# Mutations in a minibinder against a Barrientosiimonas acetyltransferase

The target was an acetyltransferase (GNAT) family protein from Barrientosiimonas.

Target sequence: MSDVTPTPDAAVRTARVTDAPDMGVLQAQAWHHDYSGTLPQDVLAELSPDLFTATWQASLQDPPSTVHRALVATEADRVVGLAAIGPTDEPGVGELLVLTVDPSARRRGHGSRLLNAAVDTLRANDFREIRAWVPATDEQTRTFLQAAGVAPDGAFRDRELGSSPDLLREVRLVAGIVDE

Starting binder sequence: SEELKQRVKRKLIENLIDDLPSRRIRIVPRGEEGIEEVEIDVLEVFEEKLREMEEEGYDPDSLKVKVVRAILKILR

Modelled complex:
């Protein structure tokens, strides 16, 4: 007899404005979980559920373009992951703006479902390439994206976060998304 | 170049969600073709955005203005 606990129904859908509080809590939790050893405590303290909720509410109420899309991954209607896409200033090139899965729900395929939905959405809008900026120290996300074929192209950027003089280096990963 | 800086600034404003509160961003493009490094003072970008919103008559209690002010609080 199987002793497996039933897995909640998993899905990916377009985010609604009413999802913003859940998205804000999720994003804050993921940042604190993933970067507490990397980011200064004063920066982390400002990355609150309320800040992320407000920014998601603003973006979902008035998206910057018709191409911008936010996605949520759910387990039995609980939001356990989020992603967002948008255009870049280079025609035909889209960007994965954020991809975050609740640490307690990782390794259940949510990241792959979100990435696939993001790629499908960009492809449906005639984009030929997807790009993402990933913290150089975020080996889990880099490994995940590289296994999915999204690989470094040599570009990087350095960010000063909050009042901290410390830098967060991010590397750019890219993939072609046109079916051949 | 100034054109590249303006494109990056516009992108930051349009994608409030994707750029966590950063004080300064330095971007180094790929390749050896002599592509210029870009350095953006994000605090100045959002201060200018707030001034523009006030000049355009945005409701100071609107969600958009509140978000920009919250970002400025983090950056200052």
């Amino acid at each position: 007899m199987s002793d497996v606990t039933p897995t909640p129904d998993a899905a990916v859908r377009t985010a609604r404005v009413t999802d913003a509080p859940d998205m804000g809590v999720l994003q804050a939790q993921a940042w604190h979980h993933d970067y507490s050893g990397t980011l200064p405590q004063d920066v982390l303290a400002e990355l609150s559920p309320d800040l992320f909720t407000a920014t998601w509410q603003a973006s979902l109420q008035d998206p910057p373009s018709t191409v911008h899309r936010a996605l949520v991954a759910t387990e039995a209607d609980r939001v356990v992951g989020l992603a967002a896409i948008g255009p870049t200033d280079e025609p035909g090139v889209g960007e994965l703006l954020v991809l975050t899965v609740d640490p307690s729900a990782r390794r259940r395929g949510h990241g792959s479902r979100l990435l696939n939905a993001a790629v499908d959405t960009l492809r449906a809008n005639d984009f030929r390439e997807i790009r993402a900026w990933v913290p150089a120290t975020d080996e889990q996300t880099r490994t995940f994206l590289q296994a999915a074929g999204v690989a470094p192209d040599g570009a990087f950027r350095d960010r000063e976060l909050g009042s901290s003089p410390d830098l967060l280096r991010e590397v750019r990963l890219v993939a072609g998304i046109v079916d051949e | 170049s100034e054109e590249l800086k303006q494109r990056v600034k516009r992108k930051l404003i349009e994608n409030l969600i994707d750029d966590l509160p950063s004080r300064r961003i330095r971007i180094v493009p790929r390749g050896e073709e002599g592509i210029e490094e870009v350095e953006i003072d994000v605090l100045e970008v959002f201060e200018e955005k707030l001034r523009e919103m006030e000049e355009e008559g945005y409701d100071p209690d609107s969600l958009k203005v509140k978000v920009v002010r919250a970002i400025l609080k983090i950056l200052r």

All structures and binding outcomes described here were predicted, with no experimental measurement behind them.

## N15Q, L20V, S22G and R23I

In the starting binder, Asn15 hydrogen-bonded to target His68, Leu20 packed against target Trp31, Ser22 hydrogen-bonded to target Arg159, and Arg23 paired its backbone with target Glu160. The variant combining N15Q, L20V, S22G and R23I looked like a worse binder than this parent in the prediction. It could not be placed reliably on the target, and no single mutation could be blamed.

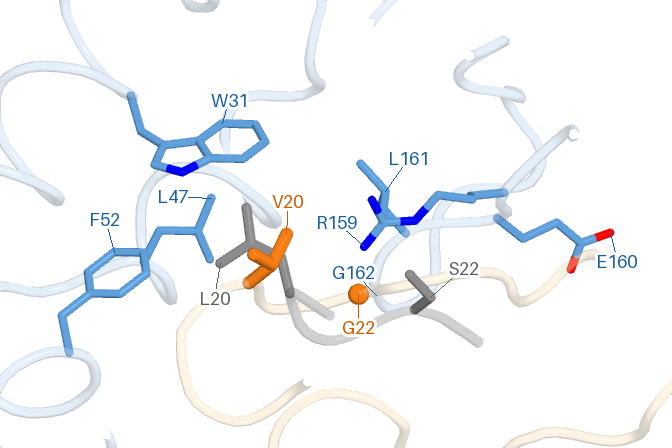
L20V and S22G overlaid on the parent's pose, with old side chains gray, new ones orange, and target residues, including Trp31 and Arg159, blue. Throughout, dashed lines are the polar contacts of just the one model drawn; the text follows the consensus of the predictions, so the two can differ.

## I74K

Binder Ile74, in the third helix, rested against target Glu46. I74K appeared inconsequential for predicted binding and was not kept. The lysine formed a salt bridge with Glu46, hydrogen-bonded to its backbone and reached target Leu51. The cost of desolvating the charges may have offset these gains.

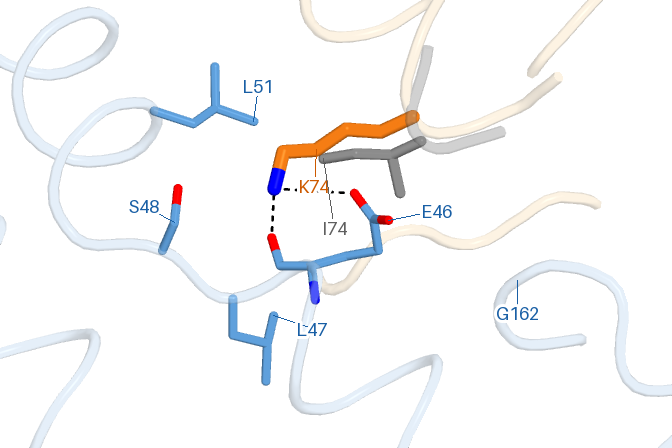
I74K beside target Glu46, Leu47 and Leu51.

## D18L, S22E, R23H and I25Y

Binder Asp18 lay against target Leu97, Ser22 and Ile25 against target Arg159, and Arg23 along the backbone of target Glu160. A variant with D18L, S22E, R23H and I25Y was built from the parent and was predicted to be the weaker binder. No dependable pose emerged, leaving the individual effects unresolved.

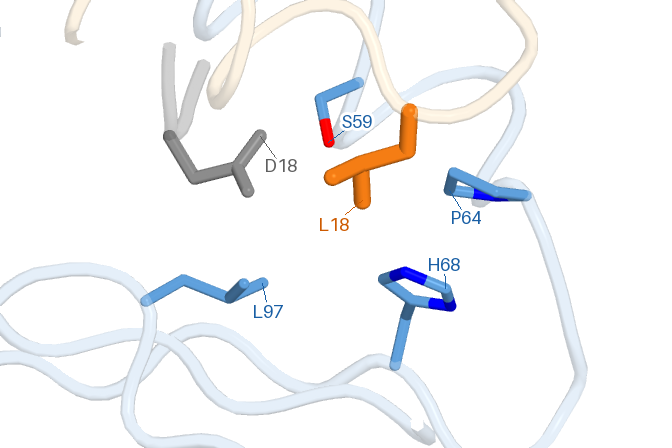
D18L overlaid on the parent's pose near target Ser59, His68 and Leu97.

## R24E

On the binder's first strand, Arg24 engaged target Glu160 through backbone pairing and a salt bridge. The R24E variant looked like a worse binder than the parent when modelled. Its placement was uncertain, but replacing an attractive charge with a repulsive one beside Glu160 was a plausible cause.

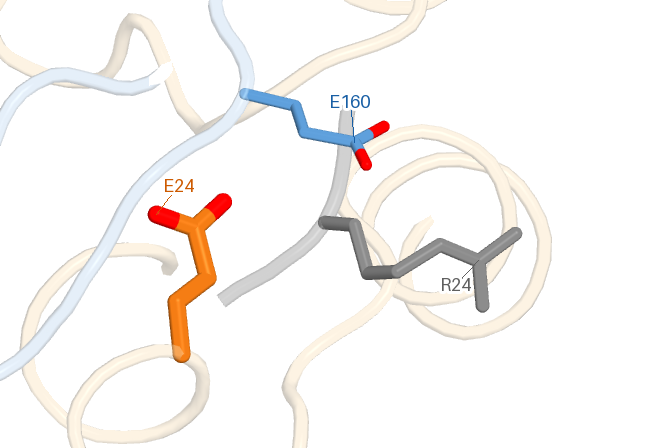
R24E overlaid on the parent's pose beside target Glu160.

## I17H, P21Q, K64R and A70F

Binder loop residues Ile17 and Pro21 contacted target Trp56 and Leu47, respectively. In the third helix, Lys64 formed a salt bridge with target Asp62, and Ala70 grazed target Leu51. Together, I17H, P21Q, K64R and A70F appeared detrimental to predicted binding. The complex was too uncertain to distinguish disruption of the loop from crowding at the helix.

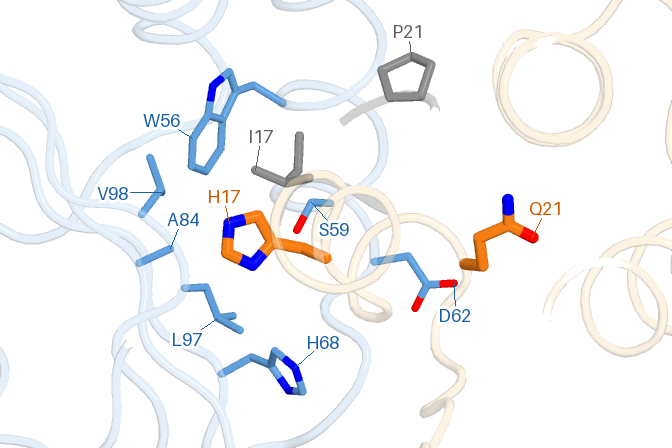
I17H and P21Q overlaid on the parent's pose, with target Trp56, Ser59 and Leu97.

## D18L

Binder Asp18 placed a charged loop side chain against target Leu97. The D18L variant, built from the parent, was predicted to be the stronger binder and became the new parent. Leucine packed against target Trp56, Leu97 and Val98, a hydrophobic patch that probably suited it better than a carboxylate. Its earlier companion mutations had evidently masked this benefit.

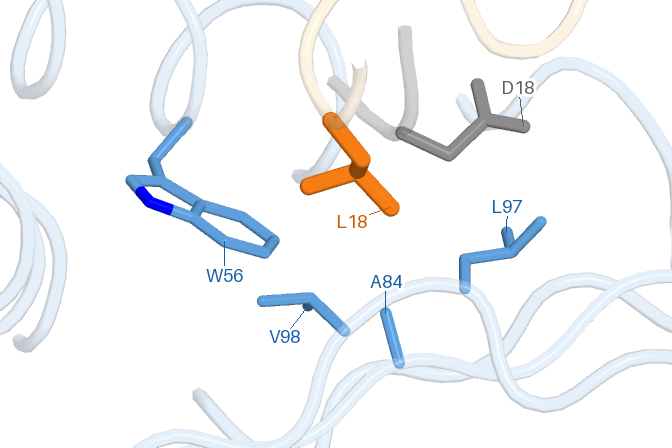
D18L among target Trp56, Ala84, Leu97 and Val98.

## I27L

Binder Ile27, on the first strand, leaned on target Arg157. In the model, the I27L variant looked like a worse binder than the parent. Leucine touched both Arg157 and target Trp133, so its contacts did not explain the decline. A β-branched residue may have supported the strand better.

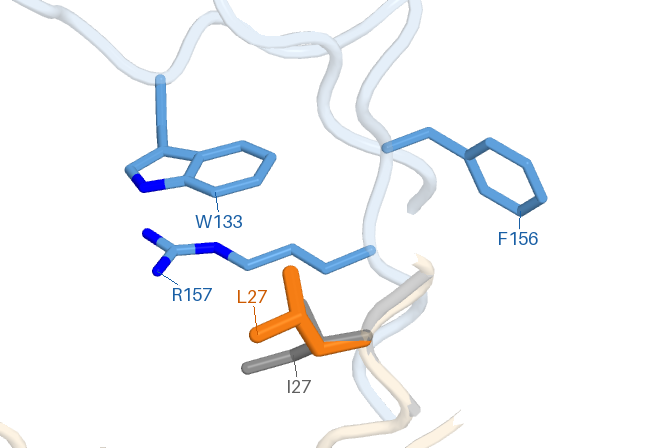
I27L near target Trp133, Phe156 and Arg157.

## R23M

Binder Arg23 began the first strand, pairing its backbone with target Glu160. R23M appeared detrimental to computed binding. Methionine preserved the pairing and touched target Gly162, while binder Arg30 lost both its salt bridge with target Asp153 and its proximity to like charges. These mixed changes offered no clear explanation.

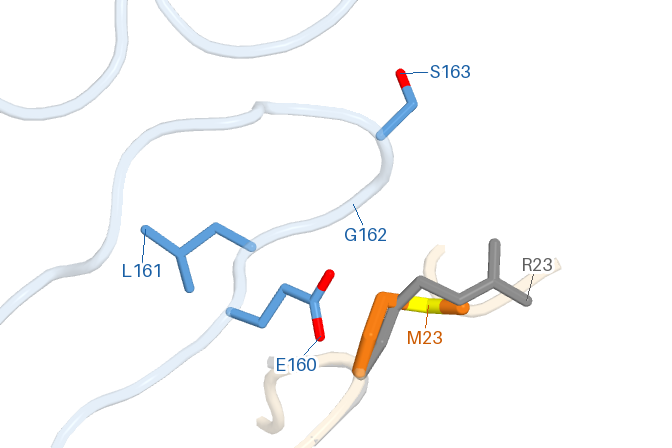
R23M alongside target Glu160, Leu161, Gly162 and Ser163.

## R24N

Binder Arg24 complemented the charge of target Glu160. The R24N variant was derived from the parent and was the weaker predicted binder. Asparagine retained the backbone pairing and packing but not the salt bridge, and binder Lys11 lost its bridge to target Glu95. Taken with R24E, this suggested that the positive charge itself mattered.

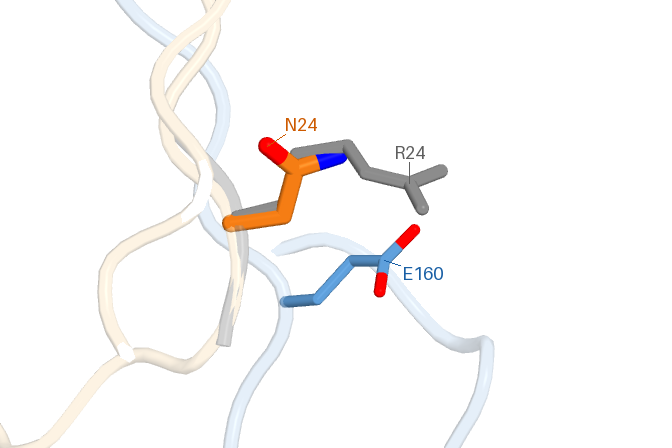
R24N facing target Glu160.

## K11R, L18A, R30Q and V67I

Binder Lys11 and Arg30 formed salt bridges with target Glu95 and Asp153, respectively. Binder Leu18 occupied the hydrophobic patch, and Val67 met target Ala54 and Thr55. With K11R, L18A, R30Q and V67I, the modelled design looked like a worse binder than the parent. Arg11 and Ile67 kept the earlier contacts, but Ala18 reached only target Leu97 and Gln30 merely brushed the surface. Either loss could have contributed.

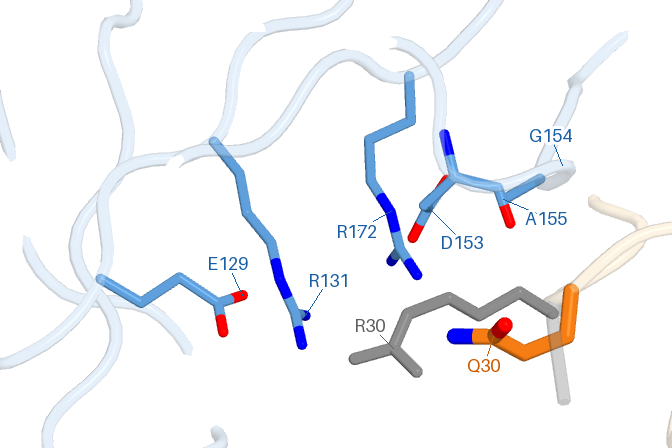
R30Q near target Arg131, Asp153 and Arg172.

## R23H, R26Y, I27N and I74N

Binder Arg23, Arg26 and Ile27 ran along target Glu160, Asp158 and Arg157, respectively, while Ile74 touched target Glu46. The combination of R23H, R26Y, I27N and I74N appeared strongly detrimental to predicted binding. No reliable complex was obtained. Removing the salt bridge from Arg26 to Asp158, along with nonpolar packing, may have been responsible.

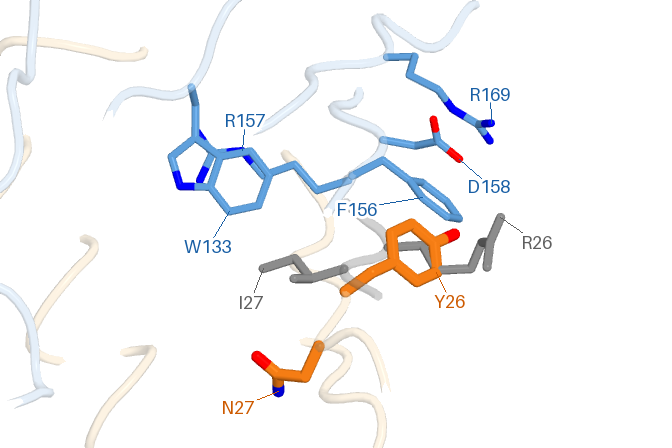
R26Y and I27N with target Trp133, Arg157, Asp158 and Arg169.

## I17L

Binder Ile17, in the loop, sat against target Thr55 and Ser59. The I17L variant was built from the parent, was computed to be the stronger binder, and was carried forward. Leucine contacted target Leu51 and Thr55, suggesting that its shape reached a more hydrophobic surface. Elsewhere, binder Ile74 gained target Val43, while binder Asn15 released target His68 and Leu97.

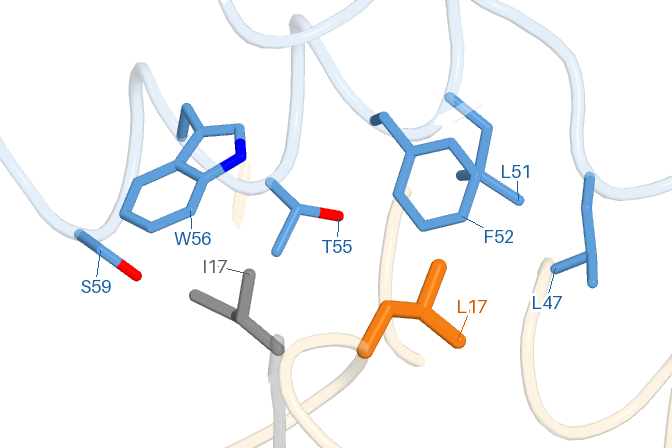
I17L beside target Leu51, Phe52, Thr55 and Ser59.

## L18Q

In the new parent, binder Leu18 packed against target Trp56. The L18Q variant looked like a far worse binder in the prediction. Glutamine stayed on Trp56 and hydrogen-bonded to target Ser59, while binder Arg30 lost its salt bridge. In this loop arrangement, the new bond may have been poor compensation for burying a polar amide.

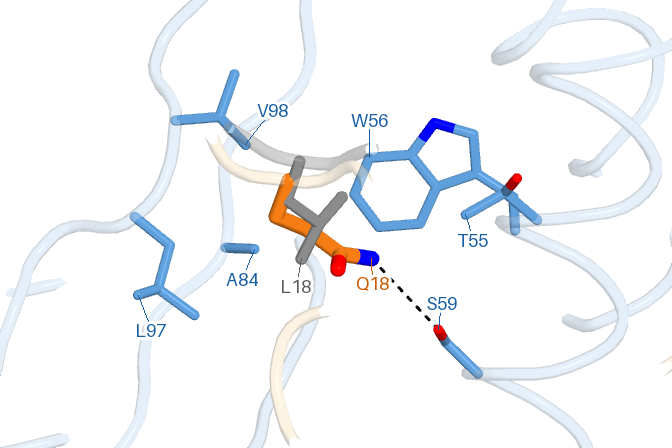
L18Q among target Trp56, Ser59, Leu97 and Val98.

## D19N

Binder Asp19, in the loop, formed salt bridges with target Arg157 and Arg159. D19N appeared highly detrimental to modelled binding. Asparagine made only glancing contact with these arginines. Because it is nearly the same size as aspartate, the missing charge was the likely cause.

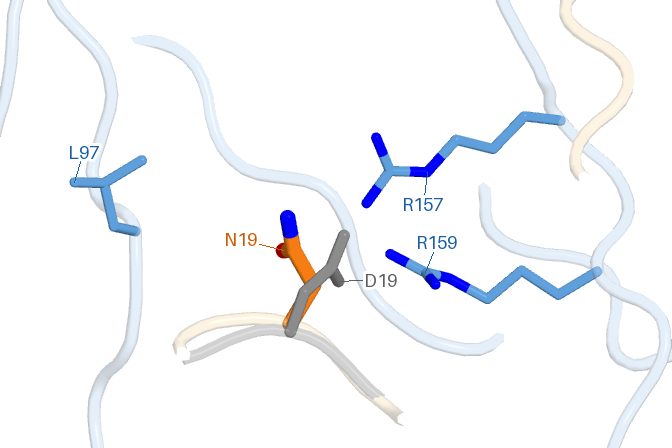
D19N near target Leu97, Arg157 and Arg159.

## E14Q

Binder Glu14, in the first helix, lay against target Pro64. Built from the parent, the E14Q variant was expected to be the weaker binder. Glutamine kept that contact, although binder Lys11 lost its hydrogen bond to the backbone of target Pro87. The local contacts did not account for the result.

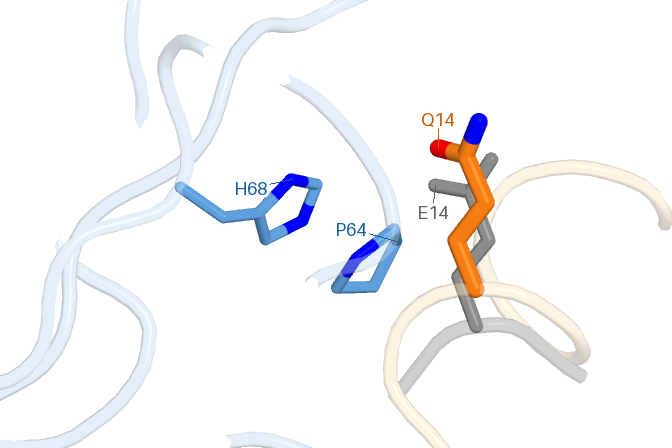
E14Q beside target Pro64 and His68.

## I74V

Binder Ile74 spanned target Val43 and Glu46. The I74V variant looked like a worse binder than the parent in the model. Valine lost Val43, and binder Ala70 no longer packed against target Leu51. Since lysine had been tolerated earlier, reach may have mattered more here than strict hydrophobicity.

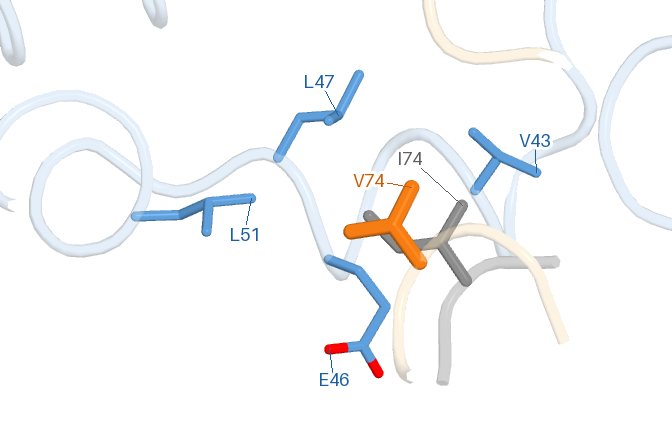
I74V near target Val43, Glu46 and Leu51.

## S22Y

Binder Ser22, just before the first strand, hydrogen-bonded to target Arg159. S22Y appeared severely detrimental to predicted binding. Tyrosine lay against Arg159 without that bond, suggesting that the site suited a small polar side chain better than a bulky ring.

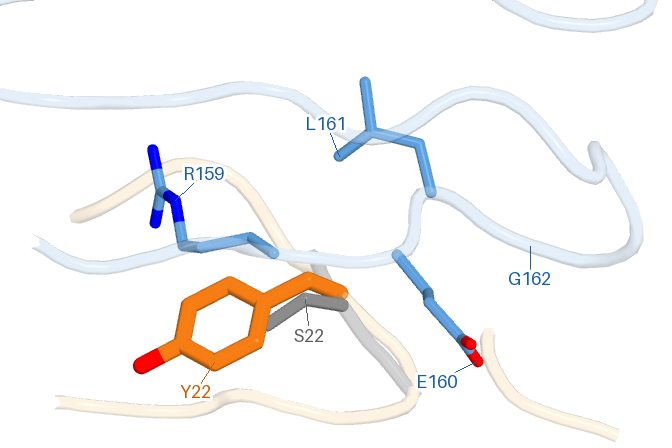
S22Y alongside target Arg159, Glu160 and Leu161.

## L16P, L18Q, R30P and G31R

In the binder's loops, Leu16 skimmed target Thr55, Leu18 met target Trp56, and Gly31 had no consistent partner. Binder Arg30 formed a salt bridge with target Asp153 but lay near target Arg131 and Arg172. The variant with L16P, L18Q, R30P and G31R was built from the parent, was predicted to be much the stronger binder, and was kept.

Gln18 packed against target Trp56, Leu97 and Val98, and Pro30 against target Asp153, Gly154 and Ala155. Pro16 hardly touched the target, and Arg31 made no lasting contact. The prolines may have stiffened the loops, and removing Arg30 may have relieved repulsion, but neither effect was isolated. Since L18Q alone had been strongly unfavorable, its cost was apparently either altered or outweighed by the other mutations.

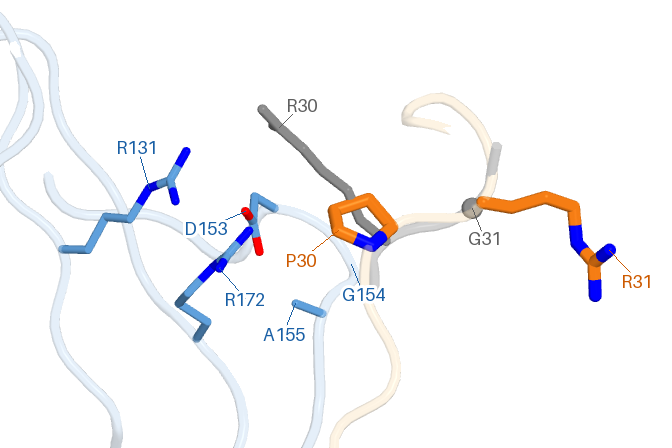
R30P and G31R with target Arg131, Asp153, Gly154, Ala155 and Arg172.

## Final design and target preferences

The best design carried L16P, I17L, D18Q, R30P and G31R and was predicted to bind far better than the starting binder, with a confidently modelled interface.

Final binder sequence: SEELKQRVKRKLIENPLQDLPSRRIRIVPPREEGIEEVEIDVLEVFEEKLREMEEEGYDPDSLKVKVVRAILKILR

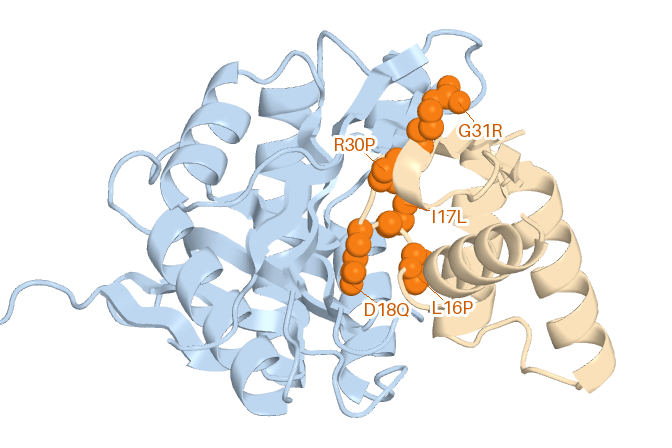
The final complex, with the target pale blue, the binder pale orange, and side chains differing from the start as orange spheres.

The predictions favored a binder loop that combined hydrophobic packing with specific polar contacts. Leu17 lay on target Leu51 and Phe52, and Leu20 on target Trp31, Tyr35 and Leu161. Position 19 called for a negative charge facing target Arg157 and Arg159, and position 22 for a small polar residue. At position 18, beside target Trp56, leucine was preferred among single mutations, and glutamine succeeded only alongside L16P, R30P and G31R.

Binder residues 23 to 28 paired with the backbone of target residues 156 to 162, with arginine favored at 23 and 24 and isoleucine at 27. The binder's third helix added packing through Leu63, Val67 and position 74, where isoleucine or lysine served. The predictions argued against neutralizing Glu14 or Asp19, removing or reversing the charge of Arg24, placing a bulky ring at 22, and shortening Ile74.